The target was a winged helix-turn-helix domain-containing protein from Streptomyces, possibly a single domain of a longer chain. Its binding site comprised a short loop, the helices on either side of it and one face of an earlier helix.

Target sequence: MQETVRRPGRPRDPRVIARDETIYQLIADGRRTRSELAACTGLDRTAVQLSCQRLHRAGRIRQCLVNGSVSWSVADGTPCP

Starting antibody Fv: VH: QVQLVQSGAEVKKPGSSVKVSCKASGGSITSFATSWVRQAPGQGLEWMGWIVTLLGYTNYAQKFQGRVIITADESSNTAYMELNSLKSEDTAVYYCAKKDLPLLRSSSRKSINGLDIWGQGTMVTVSS VL: DIVLTQTPLSLPVSLGDQASISCRSSQSVNLSDGYNVLHWYLQKPGQSPKLLIYKISNRLSGVPDRFSGSGSGTDFTLKISRVEAEDLGVYFCSQQDSNNKITFGAGTKLELK

Predicted complex (target, then binder):
């Protein structure tokens, strides 16, 4: 991915914000894995992972491990599926 | 139905650049990814990259990384492919093509996920 | 990078013959997350390619039922049960990897004997 290396003190790129919000919405709609999210968005797996990491650090999504694989869920206080 | 109409044929000298346009009608370029595929005379198809316009995201084939720039202008509903530092082996027909993405279809989980609509092609000839 | 190997590269036929075109992928397809995006295209001389079969076996609307796609893992096949003149041209398989990069096979030219 060549889109962003976020610099300290700069506003986030609006297109990166749009990607993060799109990824959040897909997770809220039940998409769980990096592969599903890549397929839905056209982003590569690295770009999806970076969006998920940002959403995770912001407390909006949580990581669930399902059979040793990463699965993402909205951070709404419910148990992992 | 979406239609894609490309700019006309171009003749270029080695070392120059070319920018091919792909104007969409019957749908917004924010509703799909726009892919670029080229075909040298008598040869097969070679994917160059695409843009997911809504997300401002470009994905390039490794072979073209650093030489190709794919952009889109929502106000004119037009995607562009620019290829720099042209060589004779860049002589080819350049196609744009539409790919649906599930994120942009609120009612459908049935994505074709192939390149279902193609432009007519733009011949680019690189000769001295 | 995925490499798609098509065989044969040239397939001479008579009208009415059954034709079979193979596409072998360098990556094994794992269907656990639904990520198999192998497609078949036909290109006639002087025309843009046209999508025929998407996701291995689904015919695009308007594609005759004499076309069928099949396969799994690394091996995929396009069959034409009875070749008609309008079917002549070059057939390409394509596959999308997990980073959404697209690869095409080299093509199979279906032509009259």
């Amino acid at each position: 991915m060549q889109e962003t290396v976020r610099r300290p003190g700069r506003p986030r790129d609006p297109r990166v914000i749009a990607r993060d919000e799109t990824i959040y919405q897909l997770i809220a709609d039940g998409r769980r894995t990096r592969s599903e999210l890549a397929a839905c968005t056209g982003l590569d797996r690295t770009a999806v992972q970076l969006s998920c990491q940002r959403l995770h650090r912001a407390g909006r999504i949580r990581q669930c491990l399902v059979n040793g694989s990463v699965s993402w869920s909205v951070a709404d206080g419910t148990p992992c599926p | 139905q979406v239609q894609l109409v490309q700019s006309g044929a171009e003749v270029k000298k080695p070392g120059s650049s070319v920018k091919v346009s792909c104007k969409a009608s019957g749908g917004s370029i924010t509703s799909f990814a726009t892919s670029w595929v080229r075909q040298a005379p008598g040869q097969g198809l070679e994917w160059m990259g695409w843009i997911v316009t809504l997300l401002g995201y470009t994905n390039y084939a490794q072979k073209f990384q650093g030489r190709v720039i794919i952009t889109a202008d929502e106000s004119s509903n037009t995607a562009y492919m620019e290829l720099n530092s042209l060589k004779s082996e860049d002589t080819a027909v350049y196609y744009c093509a539409k790919k649906d993405l599930p994120l942009l279809r609120s009612s459908s989980r049935k994505s074709i996920n192939g390149l279902d609509i193609w432009g007519q092609g733009t011949m680019v000839t690189v000769s001295s | 990078d995925i490499v798609l190997t098509q065989t044969p590269l040239s397939l001479p036929v008579s009208l009415g013959d059954q034709a079979s075109i193979s596409c072998r992928s360098s990556q094994s397809v794992n269907l656990s997350d639904g990520y198999n995006v192998l497609h078949w295209y036909l290109q006639k001389p002087g025309q843009s390619p046209k999508l025929l079969i998407y996701k291995i076996s689904n015919r695009l609307s308007g594609v005759p039922d004499r076309f069928s796609g099949s396969g799994s893992g690394t091996d995929f096949t396009l069959k034409i049960s009875r070749v008609e003149a309008e079917d002549l041209g070059v057939y390409f398989c394509s596959q999308q990897d997990s980073n959404n990069k697209i690869t095409f096979g080299a093509g199979t030219k279906l032509e009259l004997k």

Residues were numbered sequentially along each chain rather than by an antibody convention. The starting binder surrounded the target's Gly42–Asp44 loop with CDR-H2, CDR-H3 and CDR-L3. Each mutant was compared with its parent, the best design up to that point. Nothing was assayed, and all structures and effects on binding were computational predictions.

Light-chain Tyr35Leu replaced a CDR-L1 residue that had no steady target contact. It was predicted to make little difference to binding and was not kept. The leucine rested against target Ala39, a small hydrophobic contact that apparently added little.

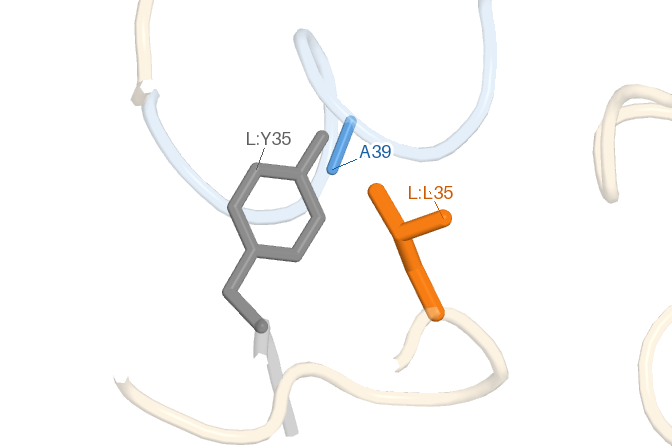
Light-chain Tyr35Leu beside target Ala39, with the old binder laid onto the new pose, the old side chain gray, the new one orange and target residues blue. Only one of the repeated predictions is pictured each time, with dashes for its possible hydrogen bonds; the text counts only contacts that most of the models share.

Light-chain Asn99Val altered a CDR-L3 residue that lay against target Asp44 and hydrogen-bonded to the backbone of Arg45. In the model, the mutant engaged the target far less strongly than the parent, and no reliable pose emerged. Valine has no polar side-chain atoms, so it probably could not maintain that bond.

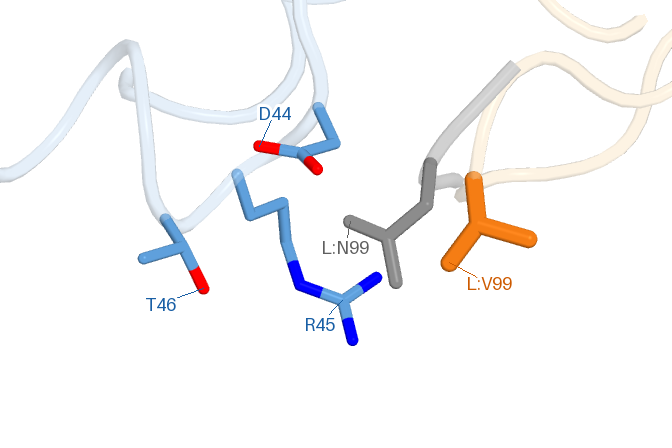
Light-chain Val99 replacing asparagine near target Asp44, Arg45 and Thr46.

Heavy-chain Val52Asn changed a CDR-H2 residue that only grazed target Thr41 and Gly42. Predicted engagement faded. The asparagine hydrogen-bonded to the backbone of Thr41, and heavy-chain Leu55 also reached that residue, but the pose shifted. The new bond may have come at the expense of the overall fit.

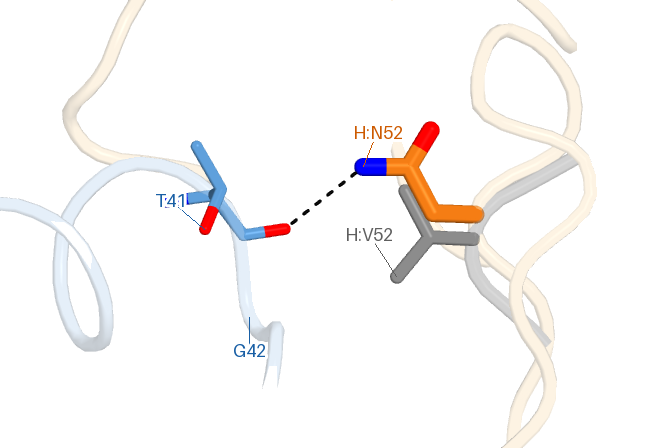
Heavy-chain Val52Asn with target Thr41 and Gly42.

Heavy-chain Val52Leu placed a larger hydrophobic group at the same lightly touching position. The binder was computed to adhere less well and could not be placed with confidence. Since asparagine and leucine both extend farther than valine, space beside the target loop was probably limited.

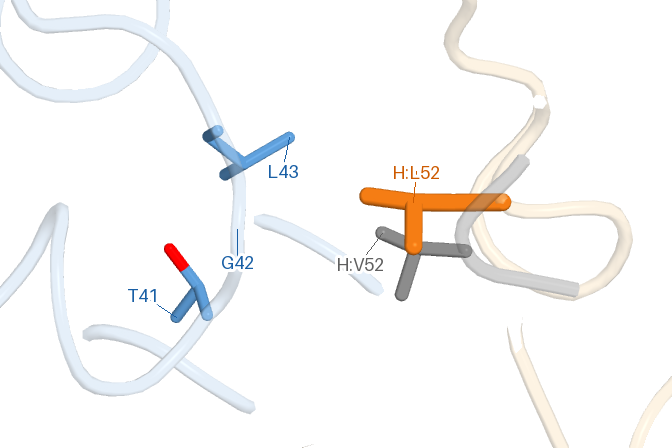
Heavy-chain Val52Leu near target Thr41, Gly42 and Leu43.

Light-chain Gln96Arg/Asn99Asp combined replacements in CDR-L3, where Gln96 had no steady contact and Asn99 met target Asp44 and the Arg45 backbone. The mutant was predicted to bind more favorably and became the parent. Arg96 touched target Ala39, while Asp99 kept the asparagine's contacts and added packing and a salt bridge with Arg45. Aspartate offers a negative charge in nearly the same shape, a plausible source of the gain, although neither replacement was tested alone.

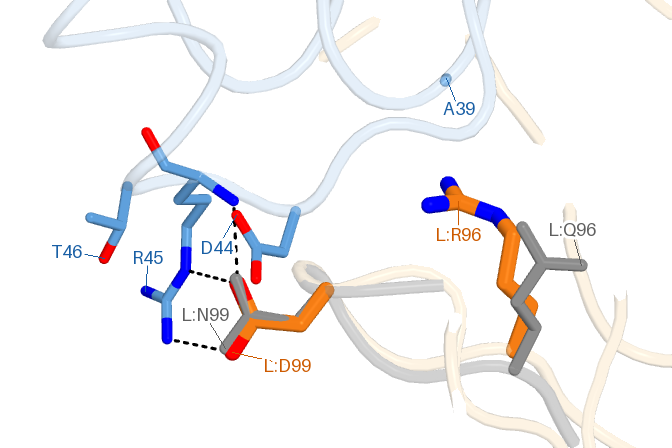
Light-chain Gln96Arg/Asn99Asp with target Ala39, Asp44, Arg45 and Thr46.

Heavy-chain Pro102Ser and light-chain Asp99Glu together altered the CDR-H3 contact with target Cys40 and the salt bridge to Arg45. The pair made predicted binding much weaker, leaving no dependable pose. Glutamate may have been too long to retain both the salt bridge and the backbone bond, or serine may have loosened CDR-H3.

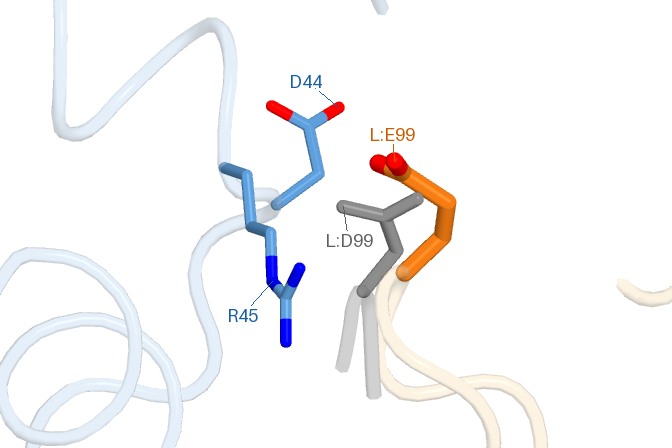
Light-chain Asp99Glu near target Asp44 and Arg45.

Light-chain Tyr35Arg/Asp99Arg replaced the tyrosine, which in this parent lay against target Ala39, and the aspartate paired with Arg45. The modelled mutant engaged the target far less strongly and had no convincing pose. Repulsion between Arg99 and the target's Arg45 was a likely cause, though the other arginine could have contributed.

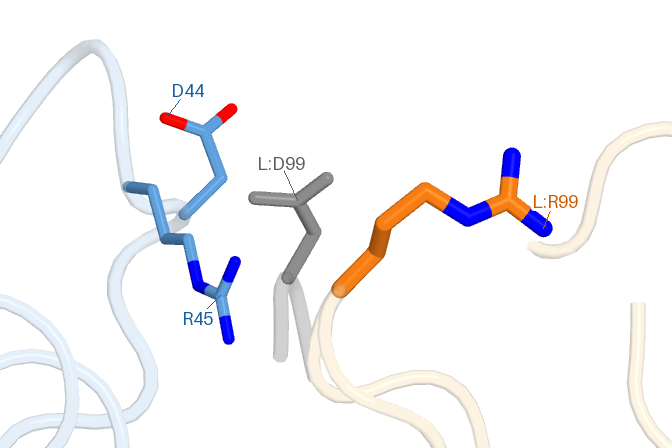
Light-chain Asp99Arg near target Asp44 and Arg45.

Light-chain Asn100Ser shortened a CDR-L3 residue that packed against target Gly42 and hydrogen-bonded to the backbone of Ala38, Gly42 and Leu43. Computed engagement fell steeply, and the pose became uncertain. An amide can both donate and accept hydrogen bonds across a backbone turn, which serine's shorter hydroxyl probably could not span.

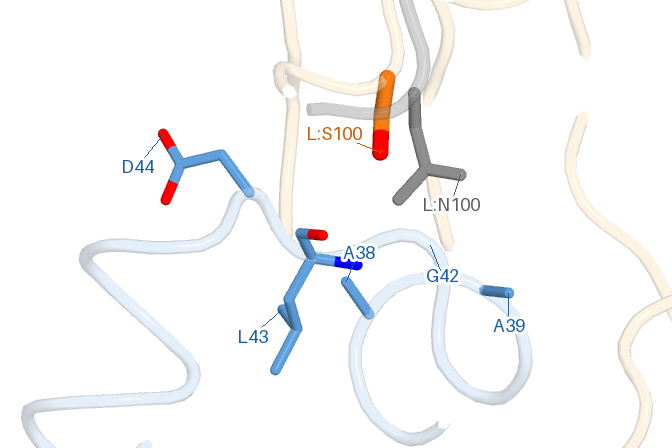
Light-chain Asn100Ser, laid onto the parent's pose, with target Ala38, Ala39 and Gly42–Asp44.

In heavy-chain Tyr57Phe/Leu103Pro, the original CDR-H2 tyrosine lay against target Arg19 and Leu43 and hydrogen-bonded to Asp44, and the CDR-H3 leucine touched Thr41. The replacements left predicted adhesion about the same and were not carried forward. Phe57 lost the hydrogen bond but packed against Arg19, Leu43, Asp44 and Ala47. Pro103 made no steady contact, heavy-chain Leu104 reached target Thr22, and light-chain Asn100 lost its bond to Gly42. Gains and losses may have balanced.

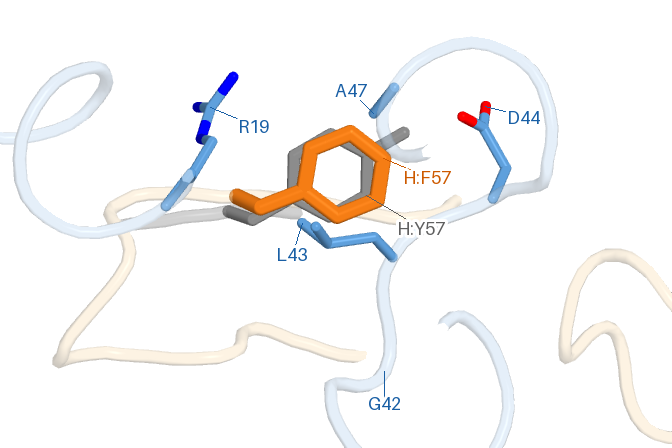
Heavy-chain Tyr57Phe with target Arg19, Gly42–Asp44 and Ala47.

Heavy-chain Thr30Arg, at a CDR-H1 position without steady contact, was combined with light-chain Asn100Ser, at the residue bonded to the target's loop backbone. Simulated binding was far less favorable, with no reliable pose. Asn100Ser alone had done the same, so the arginine evidently offered no rescue.

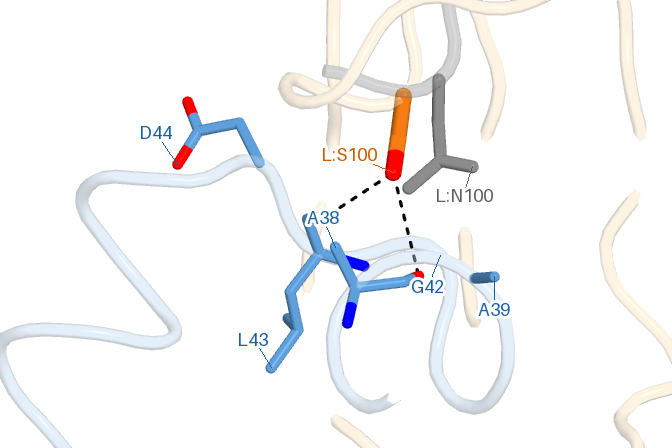
Light-chain Asn100Ser near target Ala38, Ala39 and Gly42–Asp44.

Light-chain Val37Ser replaced a CDR-L1 residue that made no steady target contact. It made predicted binding stronger, and this mutant became the parent. The serine likewise stayed clear of the target, and light-chain Ser98 lost a hydrogen bond to target Arg45. The contacts therefore did not explain the gain.

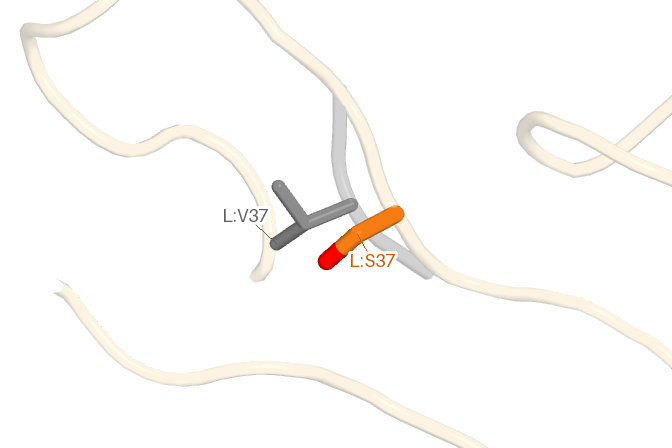
Light-chain Val37Ser, with no target residue close enough to be drawn.

Heavy-chain Pro102Leu and light-chain Asn100Leu changed the proline against target Cys40 and the asparagine that lay on Gly42 and bonded to the Ala38 and Leu43 backbone. The mutant was predicted to engage far less strongly than its parent and found no trustworthy pose. Leucine resembles asparagine in size but lacks its hydrogen-bonding groups, which could account for the loss, although the proline replacement was not assessed separately.

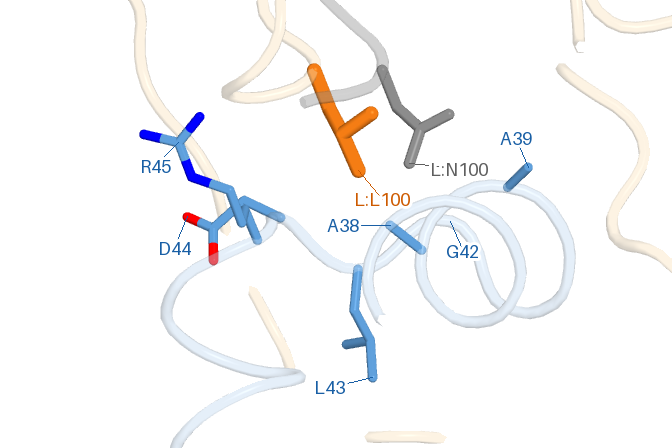
Light-chain Asn100Leu near target Ala38, Ala39 and Gly42–Arg45.

Heavy-chain Leu55Ile altered a CDR-H2 residue that packed against target Arg19 and Leu43 and hydrogen-bonded to Arg19 through its own backbone. Modelled engagement declined sharply. The isoleucine touched Thr22 and Leu43 but lost Arg19, and heavy-chain Val52 came away from target Gly42. Branching closer to the backbone probably disturbed the seating of CDR-H2.

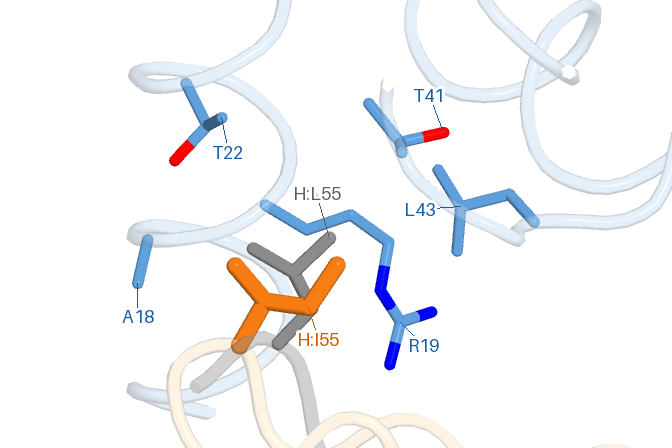
Heavy-chain Leu55Ile with target Ala18, Arg19, Thr22, Thr41 and Leu43.

Heavy-chain Tyr57Lys was paired with light-chain Ser32Tyr. The original tyrosine covered target Arg19, Leu43 and Ala47 and bonded to Asp44, whereas the CDR-L1 serine had no steady contact. Together the replacements rendered the binder much less adherent in the model. Lys57 retained only Arg19 and Leu43, and Tyr32 made no lasting contact. Heavy-chain Leu55 gained target Ala18 and light-chain Ser98 regained its bond to Arg45, but these apparently could not offset the missing ring.

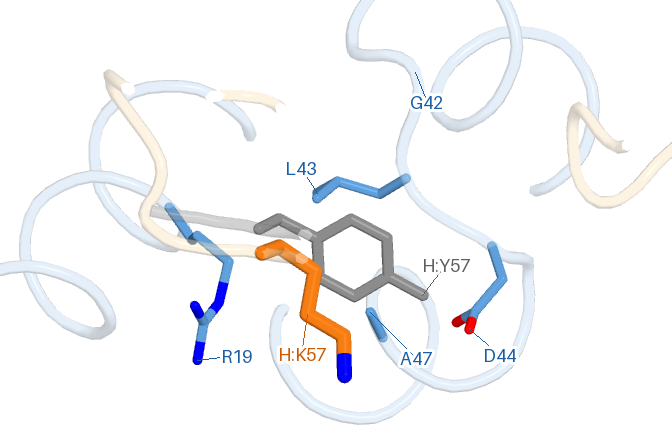
Heavy-chain Tyr57Lys with target Arg19, Gly42–Asp44 and Ala47.

Heavy-chain Tyr57Lys was next combined with light-chain Ser98Asn, removing the same tyrosine contacts and changing a CDR-L3 residue that lay against target Arg45. In simulations of the complex, this mutant was predicted to bind less favorably than the parent. Asn98 stayed on Arg45, and light-chain Asp99 gained packing there, but Lys57 again missed Asp44 and Ala47. The shared replacement suggested that a flexible cation beside target Arg19 was a poor substitute for an aromatic ring.

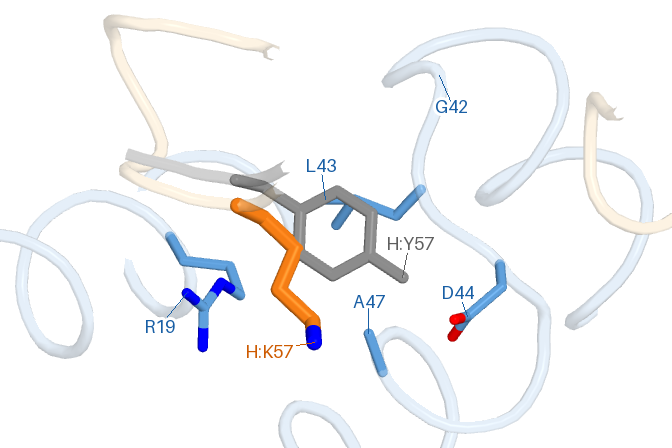
Heavy-chain Lys57 in place of tyrosine, beside target Arg19, Gly42–Asp44 and Ala47.

Heavy-chain Leu103Phe/Asn113Gly changed CDR-H3 at the leucine touching target Thr22, Leu26 and Thr41 and at an asparagine with no steady contact. The pair strengthened predicted binding and was carried forward. Phe103 kept the leucine's contacts and added Cys40, including a hydrogen bond between their backbones, while Gly113 remained off the target. Heavy-chain Leu55 also gained target Ala18, and heavy-chain Tyr57 gained packing and a bond to the backbone at Asp44. The larger ring plausibly filled the patch between the helices better, although the glycine might have helped by altering the loop's shape.

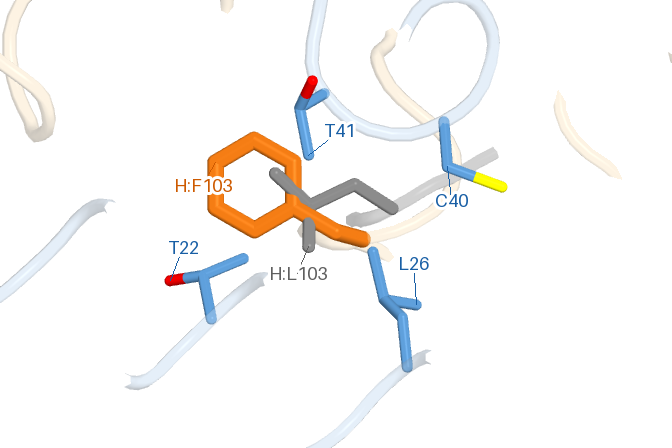
Heavy-chain Leu103Phe with target Thr22, Leu26, Cys40 and Thr41.

Light-chain Ser32Gln/Ser98Trp enlarged a serine that brushed target Ser35 and Glu36 and another that lay against Arg45. The mutant was computed to engage about as strongly as the parent and was not retained. Trp98 reached Ser35 as well as Arg45, but Gln32 had no steady contact. Heavy-chain Trp50 lost its bond to target Gly42, heavy-chain Tyr57 left Ala47, and light-chain Asp33 left Ser35, perhaps cancelling any benefit of the added surface.

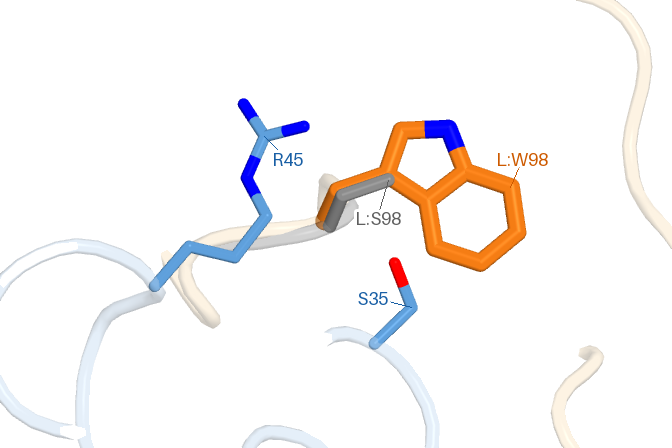
Light-chain Ser98Trp with target Ser35 and Arg45.

Heavy-chain Leu55Ile was tried again in the current parent, where the leucine touched target Ala18, Arg19 and Leu43 and bonded to Arg19. Predicted engagement dropped markedly. This time the isoleucine kept the Arg19 bond and lost only Ala18, and light-chain Ser98 gained a bond to target Arg45. However, heavy-chain Trp50 lost its bond to Gly42, heavy-chain Val52 left Gly42, and heavy-chain Tyr57 lost packing on Asp44. Both isoleucine mutants thus pointed to a poorer fit of CDR-H2 as a whole.

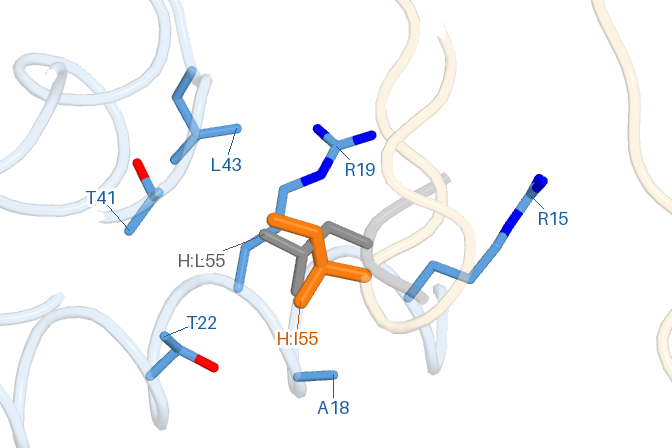
Heavy-chain Leu55Ile with target Arg15, Ala18, Arg19, Thr22, Thr41 and Leu43.

The best design carried heavy-chain Leu103Phe/Asn113Gly and light-chain Val37Ser/Gln96Arg/Asn99Asp. It was predicted to bind far better than the starting antibody, with moderate confidence in the modelled interface.

Final design: VH: QVQLVQSGAEVKKPGSSVKVSCKASGGSITSFATSWVRQAPGQGLEWMGWIVTLLGYTNYAQKFQGRVIITADESSNTAYMELNSLKSEDTAVYYCAKKDLPFLRSSSRKSIGGLDIWGQGTMVTVSS VL: DIVLTQTPLSLPVSLGDQASISCRSSQSVNLSDGYNSLHWYLQKPGQSPKLLIYKISNRLSGVPDRFSGSGSGTDFTLKISRVEAEDLGVYFCSQRDSDNKITFGAGTKLELK

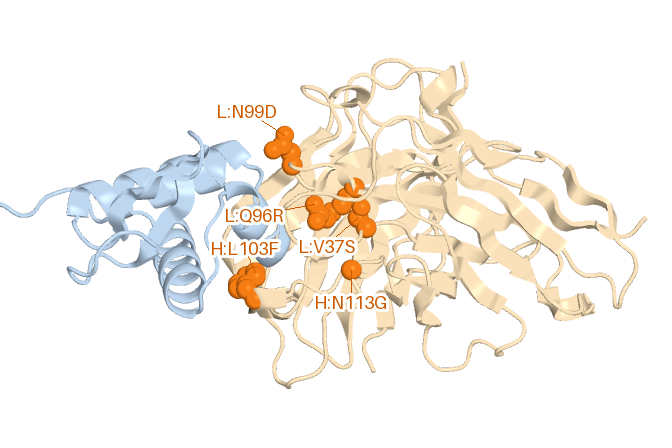
The final complex, with the target pale blue, the binder pale orange and side chains that differ from the start shown as orange spheres.

Overall, the predictions favored a binder that fitted closely around the target's Gly42–Asp44 loop. They favored an amide at light-chain 100 for the backbone of target Ala38, Gly42 and Leu43, and a short polar residue at light-chain 99, preferably aspartate, for Arg45. In the heavy chain, the preferred residues were a compact valine at 52 beside Trp50, leucine at 55 and an aromatic ring at 57 against target Arg19 and Leu43, and proline at 102 followed by phenylalanine at 103 over the Thr22, Leu26, Cys40 and Thr41 patch. Light-chain Asp33 and Tyr35 near target Ala39, and a salt bridge from heavy-chain framework Glu74 to target Arg15, lined the edges of the site.

The predictions disfavored serine at light-chain 100, valine at light-chain 99, longer side chains at heavy-chain 52 and isoleucine at heavy-chain 55. On the less direct evidence of paired replacements, they also argued against lysine at heavy-chain 57, replacing heavy-chain Pro102, leucine at light-chain 100, and long charged side chains at light-chain 99.